Our target was a DUF1652 domain-containing protein from Pseudomonas, and the sequence here may be just one domain of it. The site combined a helical face, carrying both charged and hydrophobic side chains, with a strand near the C-terminus.

Here is the target: MQTYLQAKRILEDSFAPYGCRCTLEADGSMTVQLLAPNSTDVELTVPKIPRQDWNSLRAVARLALELRQTLDLAILQKDRPASAMHQKAS

And here is the nanobody we started from: QVQLQESGGGLVQPGGSLRLSCAASGFTFSDNLMNWVRQAPEKGLEWVSAISGTGRRTYYKDSVKGRFTVSRDNAKNTLYLQMNSLKPEDAAQYYCAKLSYDYYGTELYRGQGTQVTVSS

Predicted starting complex, target first:
């Protein structure tokens, strides 16, 4: 079982060069904010993540991967040319 | 090989609704975060929404939050986007998409897209 502090440490180290701020809510859920590099500007906020999504190393790893993928696409509009990602039509 | 096929686009008036579908094959659908992205003429790709492999977590661009709902049916390997309260700025080619990471970088797989047109 992962504690909140263990999950927070893992997540906050997972998003370089983007910052990550975790907050434990009163209901036991976690809010994660992903921040622009060297900035307090929030790129993505994910509220109310239930404990089951971070209560093991496997769960935290899966959560981190989902957040990274979501962040990569959420900032896509800042890299207006598609050259930052390889695109393949099926 | 990854195959994604979008459908459900069309012409609607402002305030109207459309439901987009995406049929997926060639990968384990339920293991993959799935995305909707869109592209208006002479613009880059814009991310719209994402849904986790289990469907338990959904993510939205702020401009569509409250109007669009992403969902999936893992038994049918199908991704959906319910679009309500459509605005002219939502008009675009909409693509179902997934990311893959390799040593060359991030690869974005998408289908041929489906056109959403919003006009009176």

Numbering runs sequentially along each chain and follows no antibody scheme. All the structures were computed, and the rankings describe predicted interface quality, with no experiment behind them.

At the start, the binder's CDRs and part of its framework lay against the target helix around E66, Q69 and L73. The end of CDR3 and the framework after it paired, backbone to backbone, with the target's H86, K88 and S90. A script then chose edits, and each mutant was compared with the best design so far, which I'll call the reference.

## Mutant 1: T54N and R56K

We began with T54N and R56K together in CDR2, and the mutant ranked higher than the start. Position 54 made no lasting contact before or after. R56 had formed a salt bridge with the target's D53, which the lysine gave up. These contacts don't explain the gain, and neither edit can take the credit alone. Both went into the new reference.

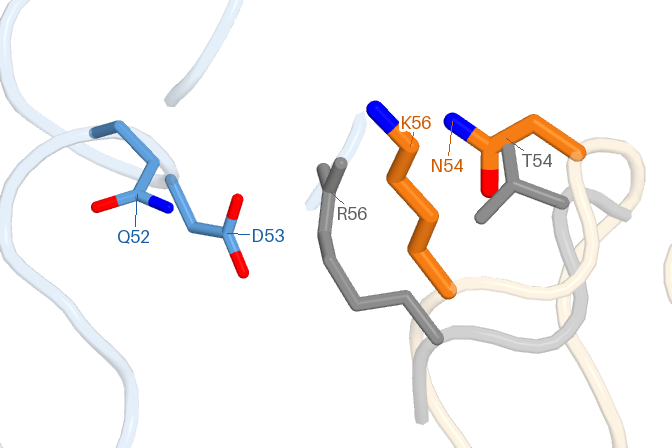
T54N and R56K near target Q52 and D53, with old side chains in gray, new ones in orange and target residues in blue. In every panel, a dashed line is a polar contact in that particular model; the discussion ignores those that don't recur across predictions.

## Mutant 2: R57Y

Next door in CDR2, R57Y ranked far lower and was dropped. In the reference, R57 rested against the target's D53 and formed salt bridges with it and with target E66. With tyrosine, the binder could not be placed reliably, probably because this acidic patch had lost its positive partner.

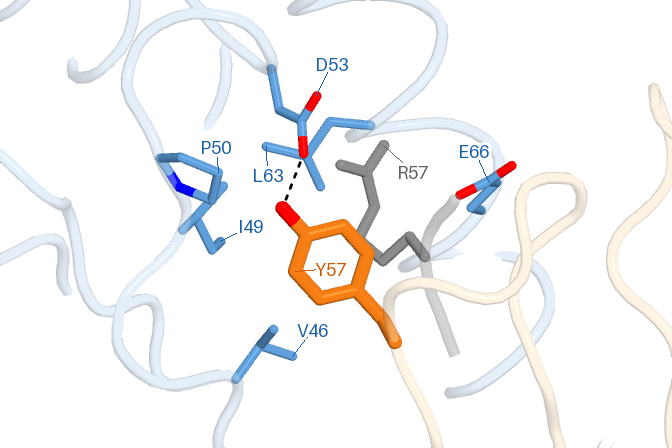
R57Y beside target residues including D53, L63 and E66.

## Mutant 3: T106D and L108Y

Pairing T106D with L108Y in CDR3 sent the ranking far lower, so neither stayed. Both original residues had leaned on the target's M85 while their backbones hydrogen-bonded to its strand. The mutant gave no trustworthy model of the complex. A charge beside methionine or a bulky ring in place of leucine could each have disturbed that pairing.

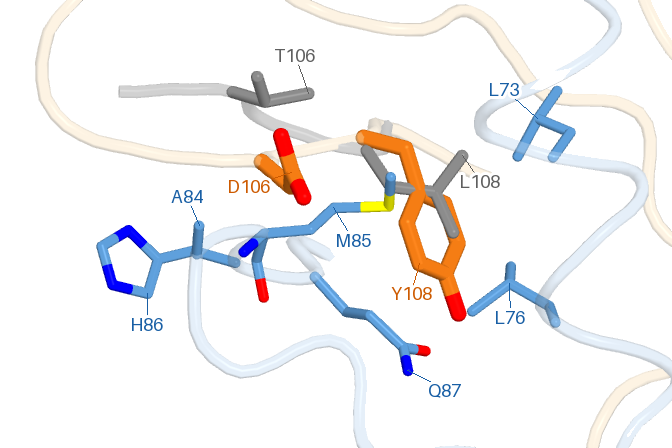
T106D and L108Y laid onto the earlier design's pose, near target L73, M85, H86 and Q87.

## Mutant 4: L33N

In CDR1, L33N ranked higher and became the reference. Leucine had simply touched the target's Q69, whereas asparagine hydrogen-bonded to it and sat against target E66. A small amide plausibly suited this polar part of the helix.

Other contacts shifted too. The binder's S52 met target E66, its L99 backbone bonded to target Q69, and its R110 bonded to target Q87. Meanwhile, binder W47 and Y59 lost touch with target T70 and L67, respectively.

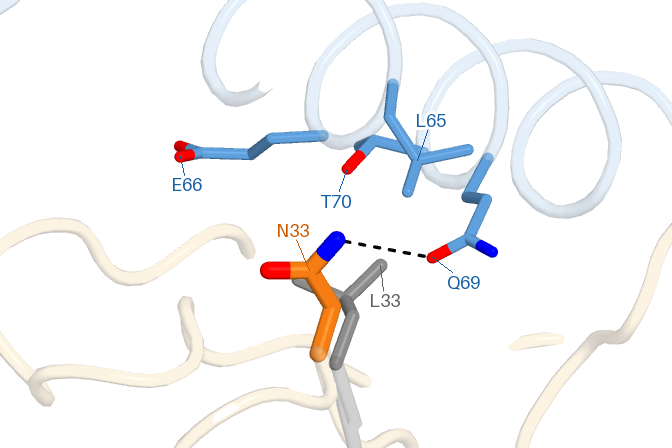
L33N against target L65, E66, Q69 and T70.

## Mutant 5: S52G

Removing a CDR2 side chain with S52G gave a lower rank, and serine stayed. It had nestled against the target's E66, which glycine hardly reached. Binder N33 traded its hydrogen bond to target Q69 for bonds to target T70 and the E66 backbone, and binder L99 also lost its bond to Q69. Serine may have helped hold this network in register.

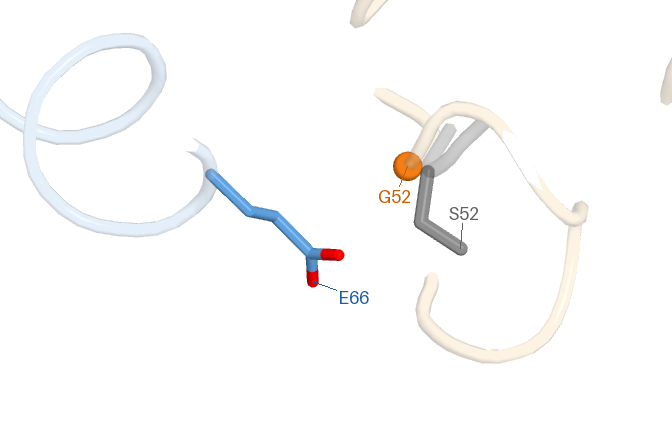
S52G next to target E66.

## Mutant 6: N33D

Back in CDR1, N33D ranked far lower, and we kept asparagine. The amide had touched target E66 and bonded to target Q69, but with aspartate no dependable binding arrangement emerged. These side chains have nearly the same shape, so the likely trouble was repulsion from E66, the loss of a hydrogen-bond donor, or both.

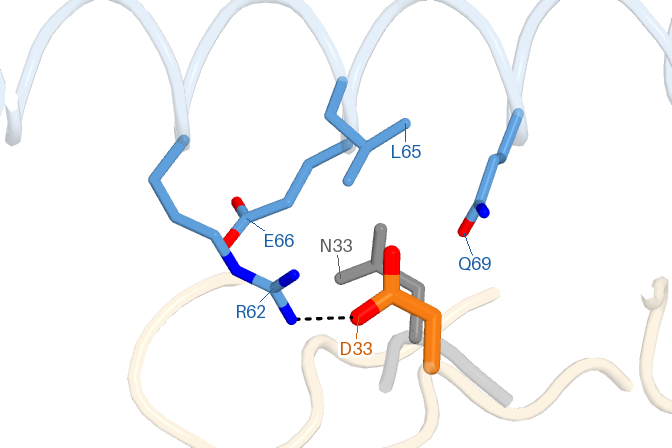
N33D among target R62, L65, E66 and Q69.

## Mutant 7: E107Y

The CDR3 edit E107Y ranked higher and was carried forward. Old and new residues alike lay against the target's H86 and K88, and the binder's Y104 gained a backbone hydrogen bond to H86. With the partners unchanged, my inference is that a flat ring offered a better surface for the histidine and for the lysine's long carbon chain.

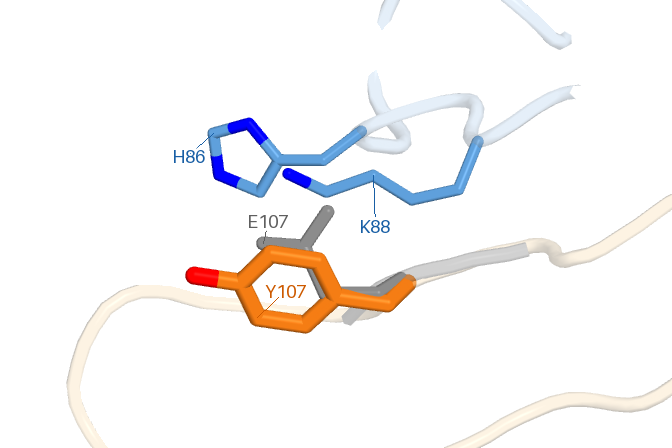
E107Y alongside target H86 and K88.

## Mutant 8: Y101W

Enlarging a CDR3 ring with Y101W left the mutant far lower in rank, and it was discarded. Tyrosine had lain against target L65 and Q69 and hydrogen-bonded to target D72. Tryptophan held no persistent contact, and the backbone hydrogen bonds involving binder L99 and Y104 disappeared too. Presumably the larger ring, lacking the hydroxyl, could not take the same seat.

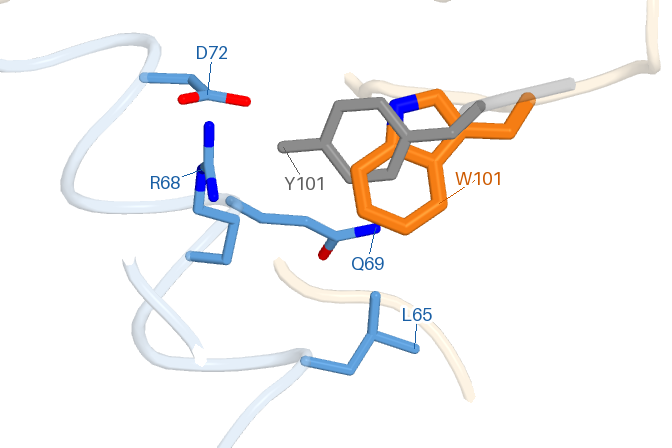
Y101W facing target L65, R68, Q69 and D72.

## Mutant 9: S52G

S52G came up again, now on the reference carrying Y107, and ranked lower. As before, contact with target E66 faded, binder N33 switched hydrogen-bond partners, and binder L99 lost its bond to target Q69. The CDR3 edit had apparently done nothing to make serine dispensable, and it was retained.

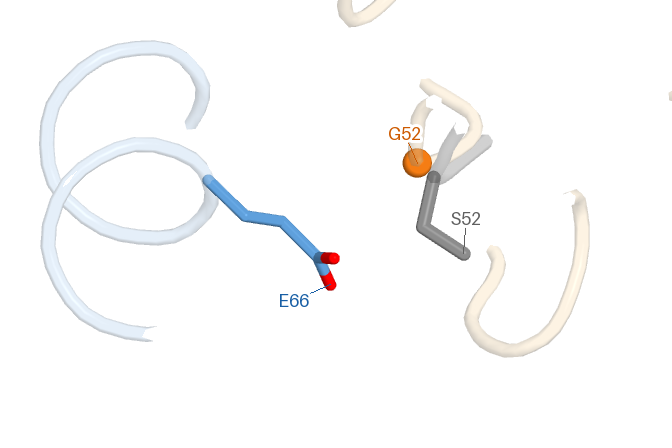
S52G shown with target E66.

## Mutant 10: G53S

Adding a small CDR2 side chain with G53S moved the design higher, making it the reference. Neither residue had a stable contact with the target, and the backbone hydrogen bond between binder Y104 and target H86 was lost. Serine might have restrained the loop, but the contacts leave this gain unexplained.

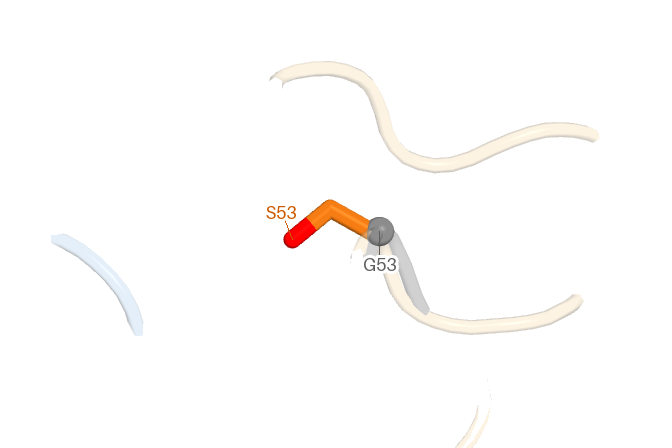
G53S, with no target residue close enough to be drawn.

## Mutant 11: R57S and Y107F

Together, R57S in CDR2 and Y107F in CDR3 ranked far lower, and neither was kept. R57 had bridged to target D53 and E66, while Y107 had covered target H86 and K88. The mutant's position on the target was uncertain. Given R57Y, I suspect the lost charge, although Y107F was never tried alone.

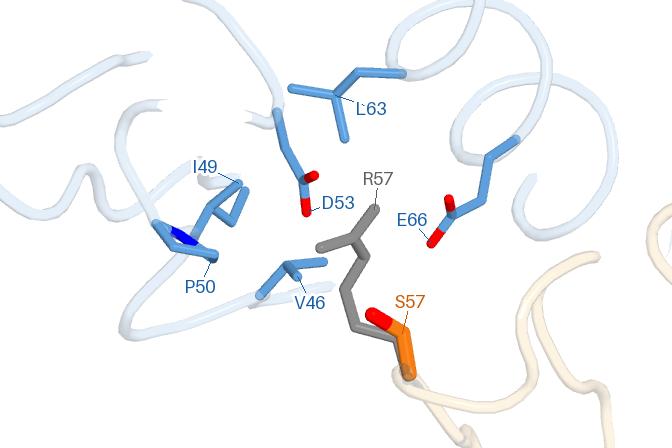
R57S laid onto the earlier design's pose, near target D53, L63 and E66.

## Mutant 12: Y104Q and L108S

The CDR3 pair Y104Q and L108S also ranked far lower, leaving the reference unchanged. Y104 had only grazed the target's H86, whereas L108 had paired its backbone with target H86 and K88. No convincing complex was predicted. A small polar residue at 108 may have supported the strand poorly, but we can't separate the two edits.

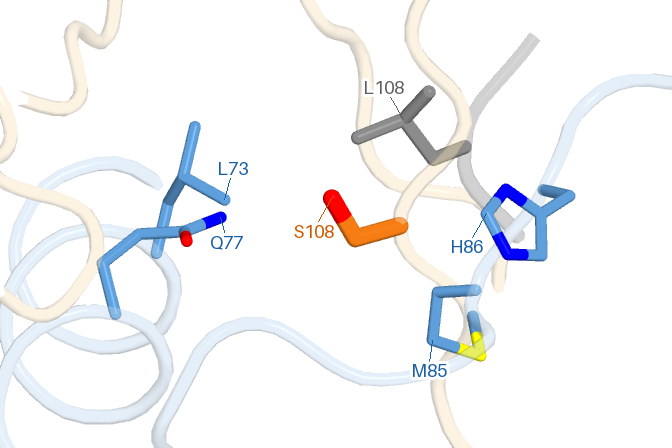
L108S near target L73, Q77, M85 and H86.

## Mutant 13: Y101H

With a smaller CDR3 ring, Y101H ranked far lower and was set aside. Tyrosine had spanned target L65, R68 and Q69 and bonded to target D72. Histidine managed only a hydrogen bond to that Q69, which in turn lost its bond to the binder's L99 backbone. Taken with Y101W, this suggested a need for tyrosine's particular shape and reach.

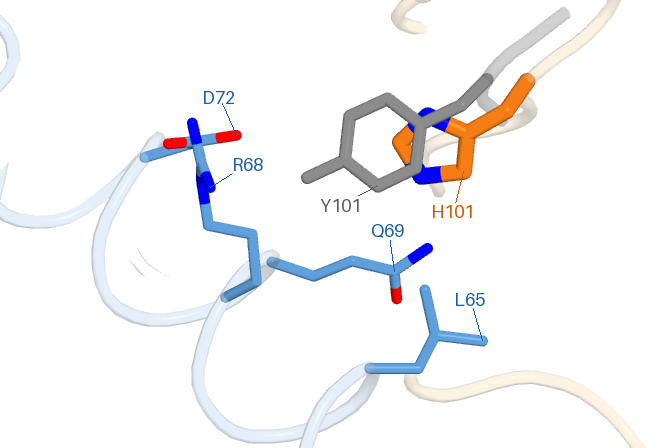
Y101H beside target L65, R68, Q69 and D72.

## Mutant 14: L108T

On its own, the CDR3 edit L108T ranked far lower, so leucine remained. Threonine kept the backbone pairing with target H86 but lost it with target K88. Binder L99 and R110 also came away from target M85 and A89, respectively. Notice that leucine's steady contacts here had been through its backbone, so its side chain probably helped position the strand.

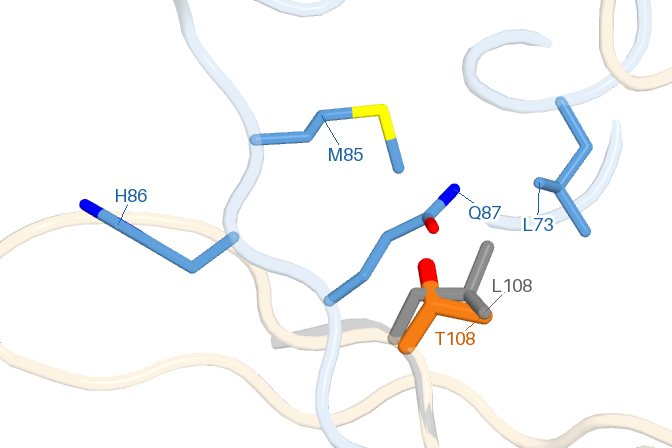
L108T with target L73, M85, H86 and Q87.

## Mutant 15: R57I

A hydrophobic replacement in CDR2, R57I, ranked far lower and went no further. Isoleucine had no way to reproduce arginine's salt bridges to target D53 and E66, and the prediction settled on no reliable placement. As with tyrosine and serine here, the missing positive charge was the simplest explanation.

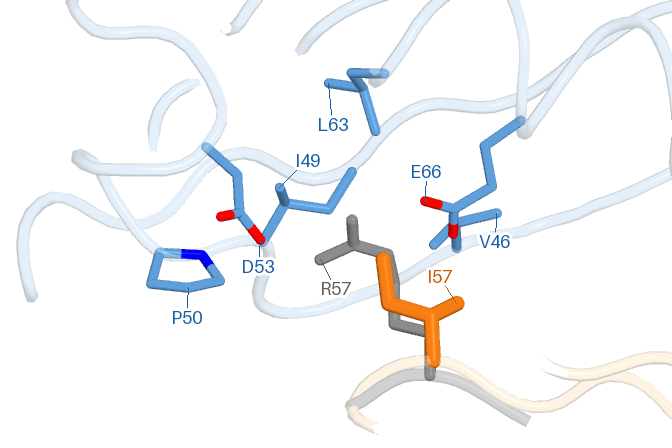
R57I laid onto the earlier design's pose, among target residues including I49, D53 and E66.

## Mutant 16: S52G and Y107E

Combining S52G in CDR2 with the CDR3 reversion Y107E gave a lower rank, and both were dropped. Glycine again scarcely met target E66, while glutamate kept contact with target H86 but lost K88. Binder R57 and Y59 picked up contacts with target E66 and L44, respectively, without making up the difference. The earlier single edits suggested that both changes contributed.

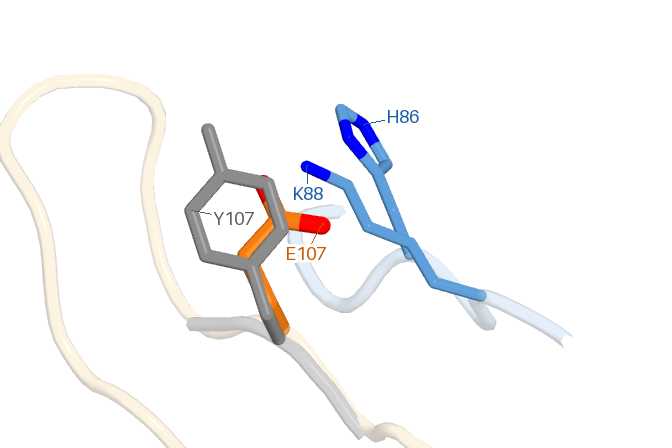
Y107E next to target H86 and K88.

## Mutant 17: Y59Q

Further along CDR2, Y59Q ranked lower and was not adopted. Tyrosine had touched target V46, E66 and T70 and hydrogen-bonded to E66. Glutamine still reached V46 and T70, but both it and binder S52 were out of contact with E66. That looser hold on the target's glutamate probably accounted for the drop.

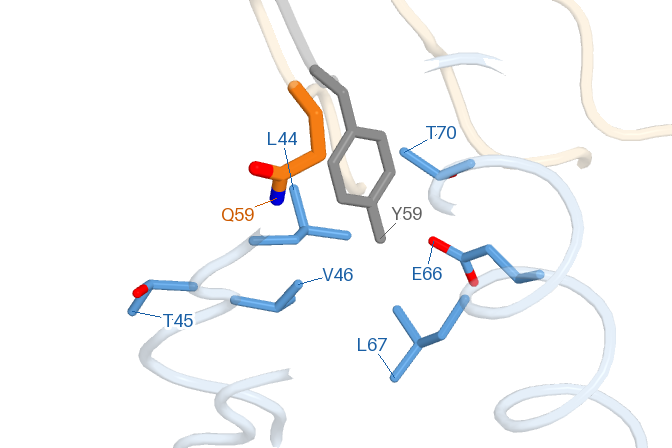
Y59Q near target V46, E66, L67 and T70.

## Mutant 18: Y59W

At the same position, Y59W ranked far lower, and the reference stood. Where tyrosine had fitted against target V46, E66 and T70, tryptophan yielded no credible docked structure. Glutamine had also given up the hydroxyl, at a smaller cost, so the extra bulk may have been a further problem.

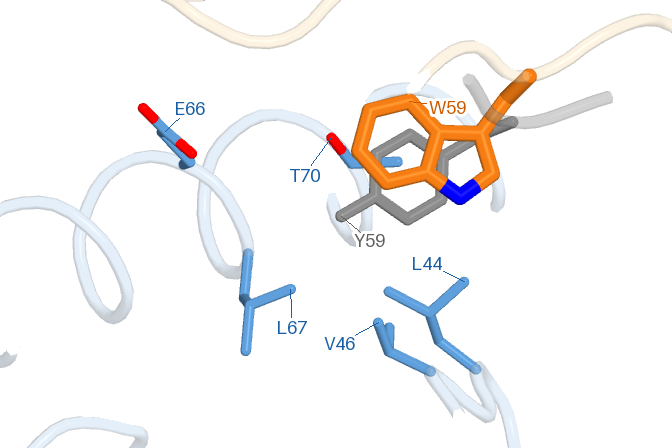
Y59W among target L44, V46, E66, L67 and T70.

## The final design and what the target wanted

The best design overall was mutant 10, which carried L33N, G53S, T54N, R56K and E107Y. It ranked far higher than the start, and its interface was predicted with confidence.

Here is its sequence: QVQLQESGGGLVQPGGSLRLSCAASGFTFSDNNMNWVRQAPEKGLEWVSAISSNGKRTYYKDSVKGRFTVSRDNAKNTLYLQMNSLKPEDAAQYYCAKLSYDYYGTYLYRGQGTQVTVSS

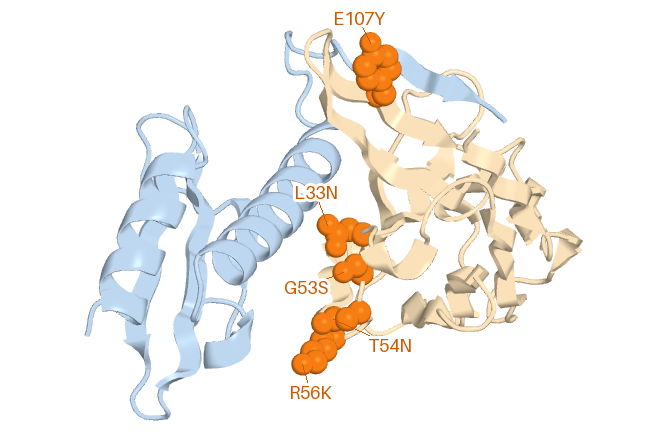
The whole final complex, with the target in pale blue, the binder in pale orange and side chains that differ from the start as orange spheres.

So what did the predictions favor? Facing the target's acidic D53 and E66, they favored arginine at binder position 57, supported by serine at 52 and tyrosine at 59. Along the helix, they preferred a neutral amide at binder position 33 to bond with target Q69, and tyrosine at 101 to reach target D72. The binder's N35, W47 and L99 covered target L73, though no edit tested them.

At the target's strand, the models favored intact backbone pairing through binder T106, L108 and R110, with leucine kept at 108 and a tyrosine ring at 107 over target H86 and K88. The binder's S53, N54 and K56 arrived in higher-ranking mutants, but had no steady contacts to tell us why.

The predictions argued against removing the charge at binder position 57, putting an acid at 33 or 107, cutting 52 back to glycine, or making 108 small and polar. They also disfavored every replacement tried for the binder's Y59 and Y101, even other aromatic rings. At those positions, this target appeared to want a ring of tyrosine's size with a hydroxyl to meet an acidic side chain.